Client: How can a nanobody grip a site where acidic and basic side chains sit among prolines and exposed loop backbone? The target is the 23S rRNA (adenine-N6)-dimethyltransferase from Saccharopolyspora.

Target sequence: MPTRRRSARDRARRELGQNFLVDRSAARGLVDLLDPTPAPVVELGAGRGALTRELVHSGRDITAVELDPRWADVLRGSFPQVRVVRCDMLDFRFPAAEHVVIGNLPFGITTAVTRRLLAERSWSQAVLLVQWDVARKRAGGGSQLNAQWAPWYEFRLHGRVPRALVPPGARGRRRRPGGAAPTAPAAAVPRRQRYQRFVEAVFTGRGRGLAEVVRAVTGCRVRGLPALPRDLPVEDWPRLYVETR

Starting nanobody: EVQLVESGGGLVEAGGSLRLSCVASGLTSDINAMAWFRQVPGQEREFVSHISFRRDRTYYADSVKGRFTISRDNAKNAMYLQMNELKPDDTAVYYCAAYRRGAGNAKNPSAVAFWGQGTQVTVSS

Co-folded model of the target and the binder:
Amino acid sequence: MPTRRRSARDRARRELGQNFLVDRSAARGLVDLLDPTPAPVVELGAGRGALTRELVHSGRDITAVELDPRWADVLRGSFPQVRVVRCDMLDFRFPAAEHVVIGNLPFGITTAVTRRLLAERSWSQAVLLVQWDVARKRAGGGSQLNAQWAPWYEFRLHGRVPRALVPPGARGRRRRPGGAAPTAPAAAVPRRQRYQRFVEAVFTGRGRGLAEVVRAVTGCRVRGLPALPRDLPVEDWPRLYVETR
Amino acid sequence: EVQLVESGGGLVEAGGSLRLSCVASGLTSDINAMAWFRQVPGQEREFVSHISFRRDRTYYADSVKGRFTISRDNAKNAMYLQMNELKPDDTAVYYCAAYRRGAGNAKNPSAVAFWGQGTQVTVSS
């Protein structure tokens, strides 16, 4: 029953508590980070409407996602122009058309929501209030997640509010790791998935350092690597992949 | 200080083309989008087109979509509006606009932080 996901009760409690703690100053600060575009806004975890209130003054089309039925009803009554969707944000179906995302993410599901957003293609900006250590990892660039998504997203720390950019586009072609016998060209596998599996293999591989793990994963010797995977600048991961595929 | 200087306006026959330019100076890091608006005397300024500095993503009013193309040259701090298939209804003063981060709905003139002086476009029938 709960083995695949956190219990709904635990997630709802964390989400409600986090949403209730957002004050007006923090909400205004998040909204001020939005780029002034004509794009509509999806608000994740609207709660009592602190962020929603600041967004309404923007004149943009707003969709507010809120799991708690009581708060969803309050939002509908307080903000008649806002489209309120009662939904778990992990299950919310993002628009296919271009939009921006803003939200105060619940403590217990921040990583899951972040991974979900990174997999979506239609948003052009995401402004998220998250725990400080998560924000620092996203901005600092030393993590597996940062390296896996670096070709497609920029993470920026704005004090304690990170945001991401729309990706630069398609990269590379599918290639075999070194040492394997060649096979006929396969149908197009998404380049992102192959790149991301490469990054994961290097971060989780065993060895005395980055150079050893890269050799073990790819069969290639690469000069000039730093000692550890977390020490390789995020902008260098795509080049490493291309050079060793 | 942010300054926006338009050029390229003029008189053109219907069906013709014009290219507007806007050269920006003094842009600060909190300026992250630019736009074209237009105004007919006695009317409010009307949104025409927008370009975000984020990957130069573009947006167009329905009345100009397919006929106008906005672009930017980052090296020159310049924004352009290529206007094709011009109609008499396109006659207006065209304004370059720039936005601060957090300005809200970019289609609303009240969201604009800085305006240029305007350049007249007149389309004769």
């Amino acid at each position: 029953m709960p083995t695949r996901r956190r219990s709904a009760r635990d997630r709802a409690r964390r989400e409600l508590g986090q949403n209730f703690l957002v004050d007006r100053s923090a909400a205004r600060g998040l909204v001020d980070l939005l780029d002034p575009t004509p794009a509509p806004v999806v608000e994740l975890g609207a709660g009592r409407g602190a962020l929603t209130r600041e967004l309404v003054h923007s004149g943009r089309d707003i969709t507010a996602v809120e799991l708690d039925p009581r708060w969803a009803d309050v939002l509908r009554g307080s903000f008649p122009q806002v489209r309120v969707v009662r939904c778990d944000m992990l299950d919310f179906r993002f628009p296919a058309a271009e939009h921006v995302v803003i939200g105060n993410l619940p403590f217990g599901i921040t990583t899951a929501v972040t991974r979900r957003l990174l997999a979506e293609r239609s948003w052009s900006q995401a402004v998220l209030l998250v725990q400080w250590d998560v924000a620092r990892k996203r901005a600092g660039g030393g993590s597996q997640l940062n390296a896996q998504w670096a070709p497609w997203y920029e993470f920026r720390l704005h004090g304690r509010v990170p945001r991401a950019l729309v990706p630069p586009g398609a990269r590379g072609r599918r290639r075999r790791p070194g040492g394997a016998a060649p096979t006929a060209p396969a149908a197009a596998v998404p380049r992102r998935q192959r790149y991301q599996r490469f990054v994961e293999a290097v971060f989780t591989g065993r060895g005395r350092g980055l150079a050893e793990v890269v050799r073990a994963v790819t069969g290639c010797r690469v000069r000039g690597l730093p000692a550890l995977p977390r020490d390789l600048p995020v902008e260098d991961w795509p080049r490493l992949y291309v050079e060793t595929r | 200080e942010v300054q926006l200087v338009e050029s390229g306006g003029g008189l053109v026959e219907a069906g013709g083309s014009l290219r507007l330019s806007c050269v920006a100076s003094g842009l600060t890091s909190d300026i992250n989008a630019m736009a074209w608006f237009r105004q007919v005397p006695g009317q409010e300024r009307e949104f025409v087109s927008h370009i975000s500095f984020r990957r130069d993503r573009t947006y167009y009013a329905d009345s100009v979509k397919g006929r106008f193309t906005i672009s930017r040259d980052n090296a020159k701090n310049a924004m352009y509006l290529q206007m094709n298939e011009l109609k008499p209804d396109d006659t207006a003063v065209y304004y370059c606009a720039a936005y601060r981060r957090g300005a809200g709905n970019a289609k609303n003139p009240s969201a604009v932080a800085f305006w240029g002086q305007g350049t007249q476009v007149t389309v004769s029938s």

Consultant: It has to balance charge, shape and hydrogen bonding. Every structure and binding effect here is computed, not measured. With each chain numbered sequentially, the binder's CDR2 and CDR3 loops meet the target around Asp35, Pro36, Thr37 and Pro38, with further contacts at Asp32, Ser58 and Glu98.

Client: What does the binder's arginine 55 to aspartate do in CDR2?

Consultant: Computed binding goes up, making this the best design so far. Arg55 rested against the target's Pro168, while Asp55 only grazes its Ser124. The binder's Ala106 also gains a backbone hydrogen bond with target Thr37. Removing a long, positive side chain may suit this arginine-rich target.

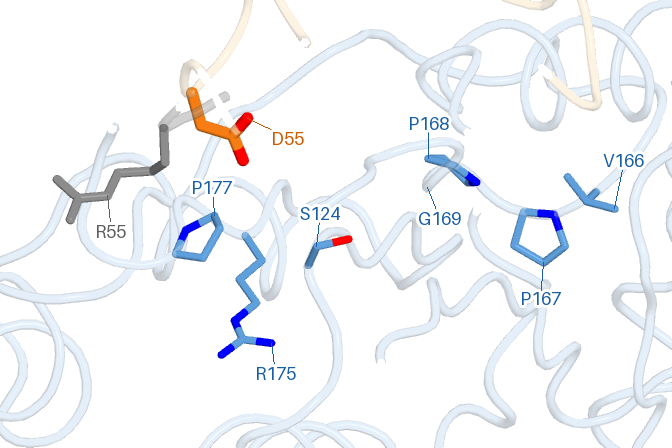
Arginine 55 to aspartate near target Ser124 and Pro168, with the old side chain gray, the new one orange and target residues blue. Dashes in these pictures mark polar contacts in a single prediction; a bond that most other predictions lack is treated as absent in the text.

Client: From there, what about glycine 102 to arginine, in CDR3?

Consultant: The modelled interaction gets weaker, so glycine stays. Gly102 made backbone hydrogen bonds with the target's Asp32 and Leu34. Arginine trades them for a salt bridge to Asp32, and the bonds from binder Asn32 and Ala106 to target Asp35 and Thr37 also go. A charge pair apparently cannot replace that close fit.

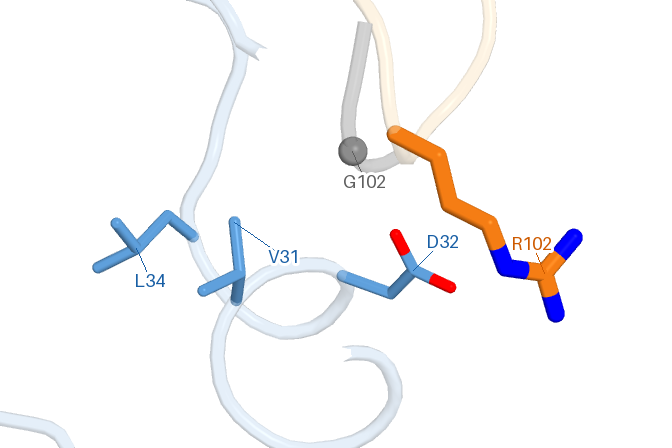
Glycine 102 to arginine, with target Asp32 and Leu34.

Client: And glycine 102 to tyrosine together with glycine 104 to serine?

Consultant: This mutant is predicted to bind far more weakly and is dropped. No reliable pose emerges, so the new contacts are unknown. Gly102 had bonded to target backbone, while Gly104 only brushed the surface; this pair cannot separate their effects.

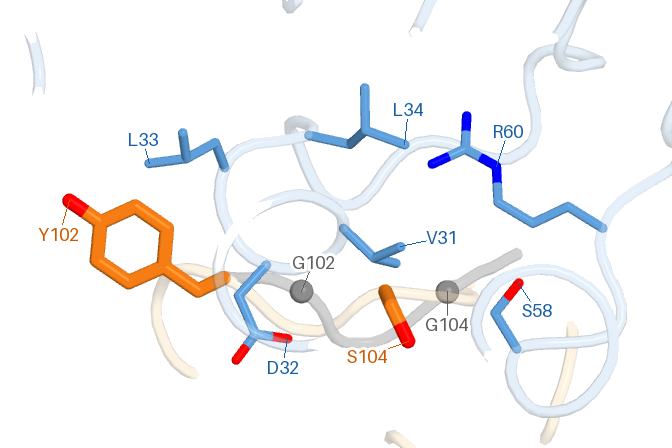
Glycine 102 to tyrosine and glycine 104 to serine, with target Asp32, Leu34, Ser58 and Arg60.

Client: How does glycine 102 to isoleucine fare alone?

Consultant: Computed binding falls sharply, again without a trustworthy pose, and glycine is kept. A branched side chain probably obstructs the close approach to target Asp32 and Leu34, or prevents a bend that glycine allows.

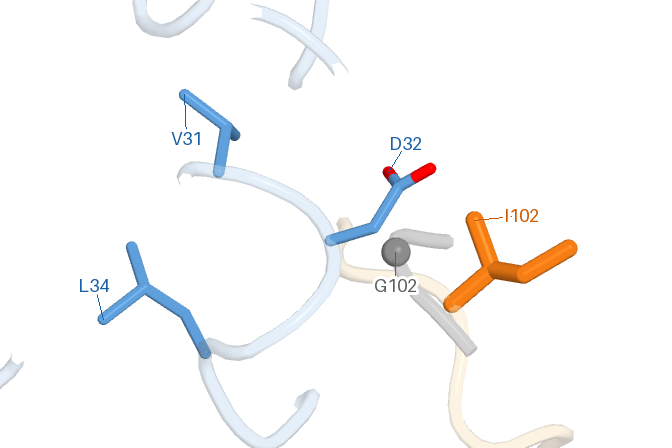
Glycine 102 to isoleucine, with target Val31, Asp32 and Leu34.

Client: What about aspartate 55 to leucine?

Consultant: Predicted binding is essentially unchanged, so Asp55 remains. Leucine lies against the target's Asp35 and Ser124, but binder Gly102 loses its bond to target Leu34. Since a neutral residue serves equally well, the earlier gain probably owes more to removing arginine than to adding an acid.

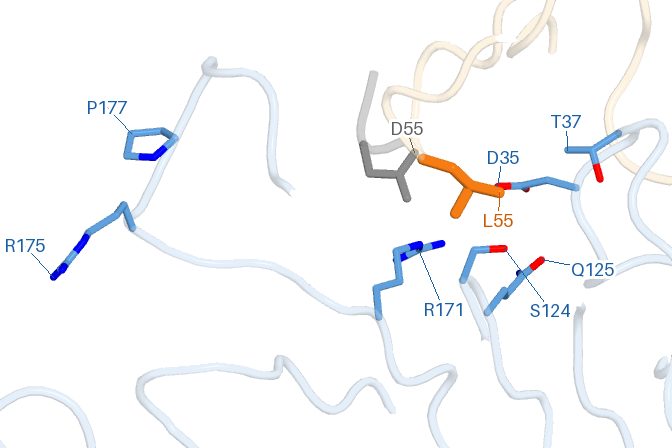
Aspartate 55 to leucine, with target Asp35 and Ser124.

Client: And lysine 107 to tyrosine, in CDR3?

Consultant: The mutant is predicted to bind more weakly, and lysine stays. Both side chains touch the target's Pro38, but with tyrosine the binder's Ala106 loses its backbone bond to target Thr37. The ring may displace its neighbor without finding a new partner.

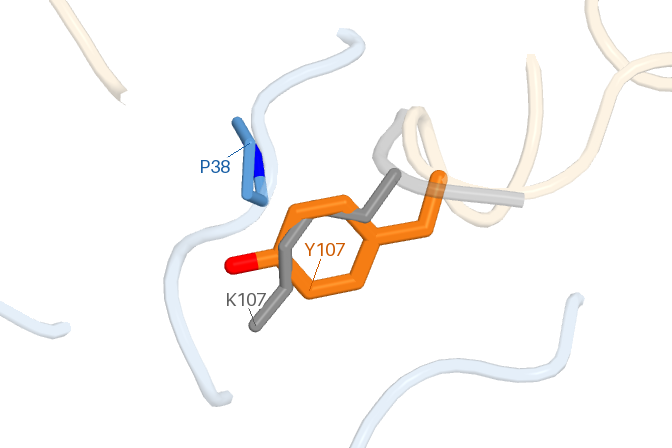
Lysine 107 to tyrosine, with target Pro38.

Client: What happens with glycine 104 to valine plus alanine 106 to phenylalanine?

Consultant: The modelled interaction gets much weaker, and neither is kept. The pose is too uncertain to read. Ala106 had nestled against target Thr37 and Pro38, so phenylalanine could crowd that spot, but valine may also contribute.

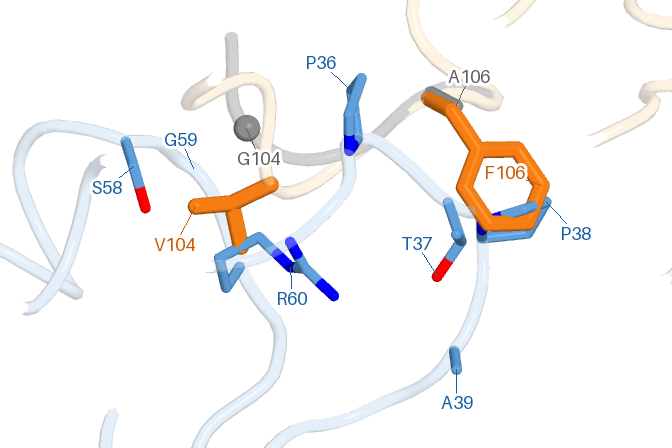
Glycine 104 to valine and alanine 106 to phenylalanine, overlaid on the earlier pose, with target Pro36, Thr37, Pro38 and Ser58.

Client: What does serine 52 to asparagine do in CDR2?

Consultant: Computed binding goes up, and Asn52 joins the best design so far. Serine scarcely reached the target's Asp35; the longer amide hydrogen-bonds to it and also touches Thr37. That seems to outweigh losing the bonds from binder Asn32 and Gly102 to target Asp35 and Leu34, and the salt bridge from binder Arg57 to target Glu98.

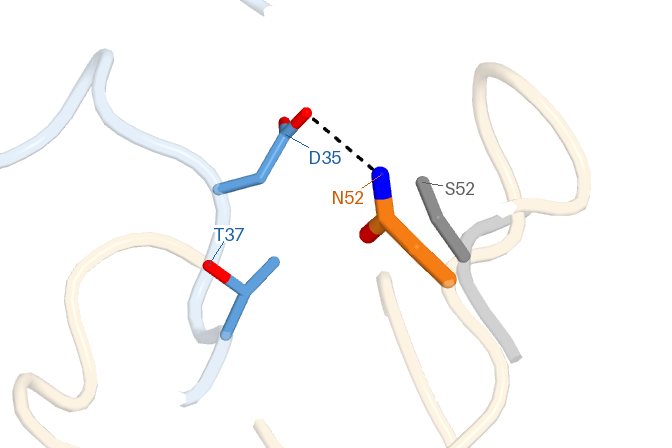
Serine 52 to asparagine, with target Asp35 and Thr37.

Client: And glycine 104 to tyrosine?

Consultant: The modelled interaction holds about level, so this is not adopted here. Tyrosine settles on the target's Pro36, which glycine only skimmed, and binder Ala103 gains contact with target Val31 and Leu34. There appears to be room for a ring, with no net reward.

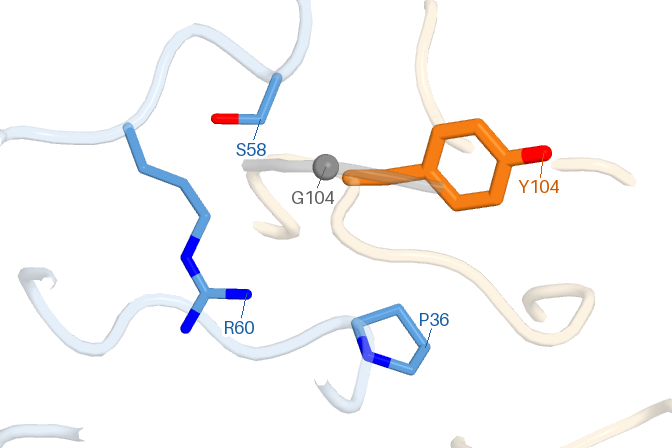
Glycine 104 to tyrosine, with target Pro36, Ser58 and Arg60.

Client: What about arginine 101 to histidine with asparagine 105 to threonine, both in CDR3?

Consultant: Computed binding goes down, and both are set aside. Arg101 hardly touched the target's Asp32, whereas histidine bonds to its backbone and meets Leu33. Thr105 keeps the backbone bond to target Ser58 but loses asparagine's bond to the Gly59 backbone. That loss may matter, though neither mutation is isolated.

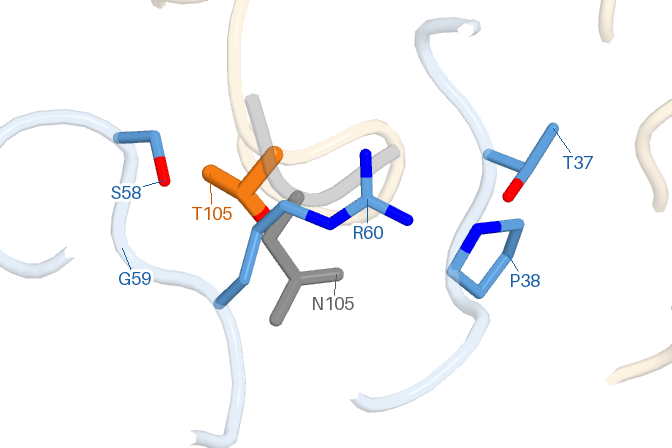
Asparagine 105 to threonine, with target Ser58, Gly59 and Arg60.

Client: How about tyrosine 59 to histidine, at the end of CDR2?

Consultant: This is predicted to bind more tightly and becomes the best design so far. The smaller ring keeps the hydrogen bond to target Glu98 and the contact with Pro38, but leaves Thr37. The binder's framework Phe47 comes off Pro38, while its Gly102 regains the bond to target Leu34. A subtle reseating may be responsible.

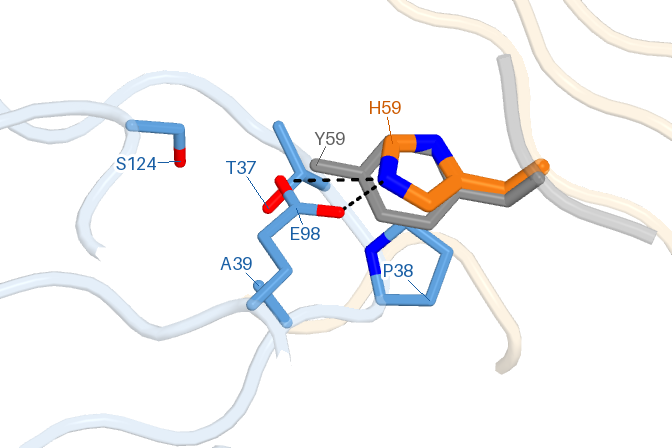
Tyrosine 59 to histidine, with target Thr37, Pro38 and Glu98.

Client: And asparagine 52 to aspartate with glycine 102 to leucine?

Consultant: Computed binding drops steeply, with no dependable pose, so neither is retained. Aspartate would put a negative charge beside the target's Asp35 where asparagine supplied a hydrogen bond, and leucine adds bulk where Gly102 met target backbone. Either could be responsible.

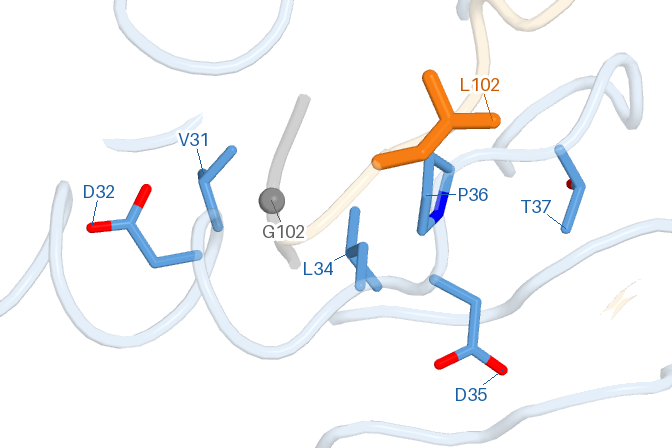
Glycine 102 to leucine, overlaid on the earlier pose, with target Asp32, Leu34 and Asp35.

Client: What does aspartate 56 to glycine do in CDR2?

Consultant: Predicted binding barely moves, and Asp56 stays. Neither residue keeps a lasting contact with the target, which may explain the indifference.

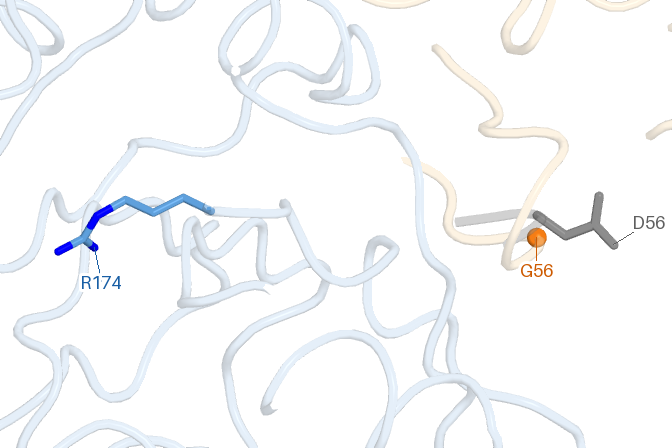
Aspartate 56 to glycine, with target Arg174.

Client: What about alanine 103 to glycine together with glycine 104 to tyrosine?

Consultant: The modelled interaction gets stronger, and both enter the best design so far. Ala103 was only lightly in contact; the Gly103 backbone bonds to the target's Leu34 backbone and to Arg60. Tyr104 leans on target Ser58, while binder Gly102 swaps its bonds with target Asp32 and Leu34 for one with Arg28. Tyrosine alone made little difference earlier, so glycine's flexibility may help, by itself or in partnership with the ring.

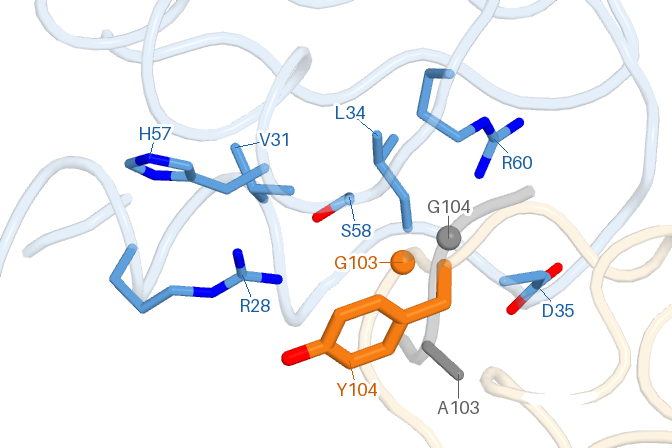
Alanine 103 to glycine and glycine 104 to tyrosine, with target Arg28, Leu34, Ser58 and Arg60.

Client: And histidine 59 to tyrosine in this setting?

Consultant: Computed binding stays about the same, so His59 is retained. Tyrosine keeps the bond to target Glu98 and adds contacts with Thr37 and Ala39. The binder's Phe47 and Ala106 also meet target Pro38, and its Arg57 meets Glu98. More contact brings no clear benefit, and histidine's earlier advantage seems to depend on the surrounding sequence.

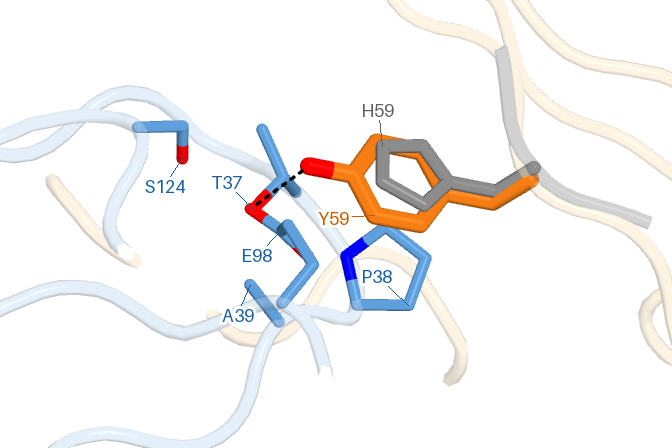
Histidine 59 to tyrosine, with target Thr37, Pro38, Ala39 and Glu98.

Client: What happens with asparagine 52 to proline plus aspartate 56 to alanine?

Consultant: This mutant is predicted to bind more weakly and is not kept. Pro52 loses asparagine's hold on target Asp35 and Thr37, and position 56 still has no stable contact. Binder Arg54 also stops lying against Asp35. New contacts from binder Arg57 to target Glu98 and Ser122, and a salt bridge from binder Arg101 to Asp35, do not compensate. Proline is the likelier cause, since position 56 tolerated glycine, but it is not isolated.

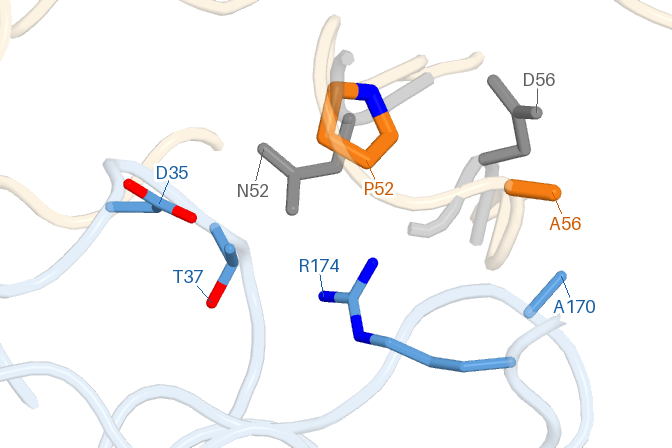
Asparagine 52 to proline and aspartate 56 to alanine, with target Asp35 and Thr37.

Client: Which design comes out best overall?

Consultant: The one carrying Asn52, Asp55, His59, Gly103 and Tyr104. It is predicted to bind far more tightly than the starting nanobody, with a confidently modelled interface.

Final sequence: EVQLVESGGGLVEAGGSLRLSCVASGLTSDINAMAWFRQVPGQEREFVSHINFRDDRTHYADSVKGRFTISRDNAKNAMYLQMNELKPDDTAVYYCAAYRRGGYNAKNPSAVAFWGQGTQVTVSS

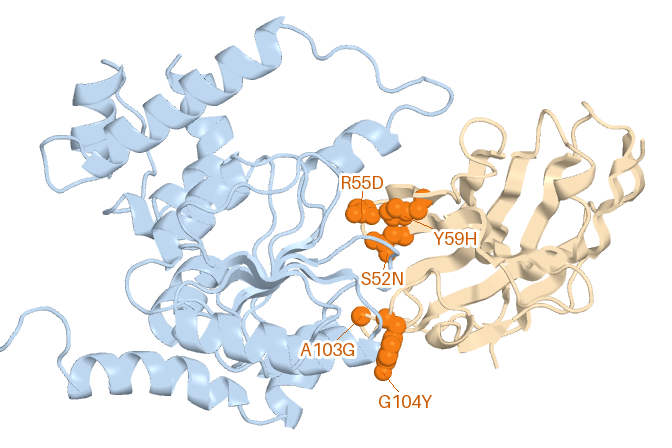
The final complex, with the target pale blue, the binder pale orange and the side chains that differ from the start as orange spheres.

Client: So what does this target want from a binder?

Consultant: The predictions favor a close grip on the target's Asp35 to Pro38 stretch. Its Asp35 takes a hydrogen bond from binder Asn52 and a salt bridge from Arg54, while binder His50, Tyr99 and Lys107 help cover the prolines. Binder position 59 suits histidine or tyrosine, either of which bonds to target Glu98. Position 55 does better with aspartate or leucine than with arginine.

In CDR3, they favor backbone hydrogen bonding: glycines at 102 and 103 for target Arg28, Leu34 and Arg60, Asn105 for target Ser58 and Gly59, and a small Ala106 for target Thr37. Tyrosine fits at 104 alongside Gly103. They argue against bulk at 102 and tyrosine at 107 and, less certainly because those mutations come in pairs, against a large residue at 106 or an acid or proline at 52.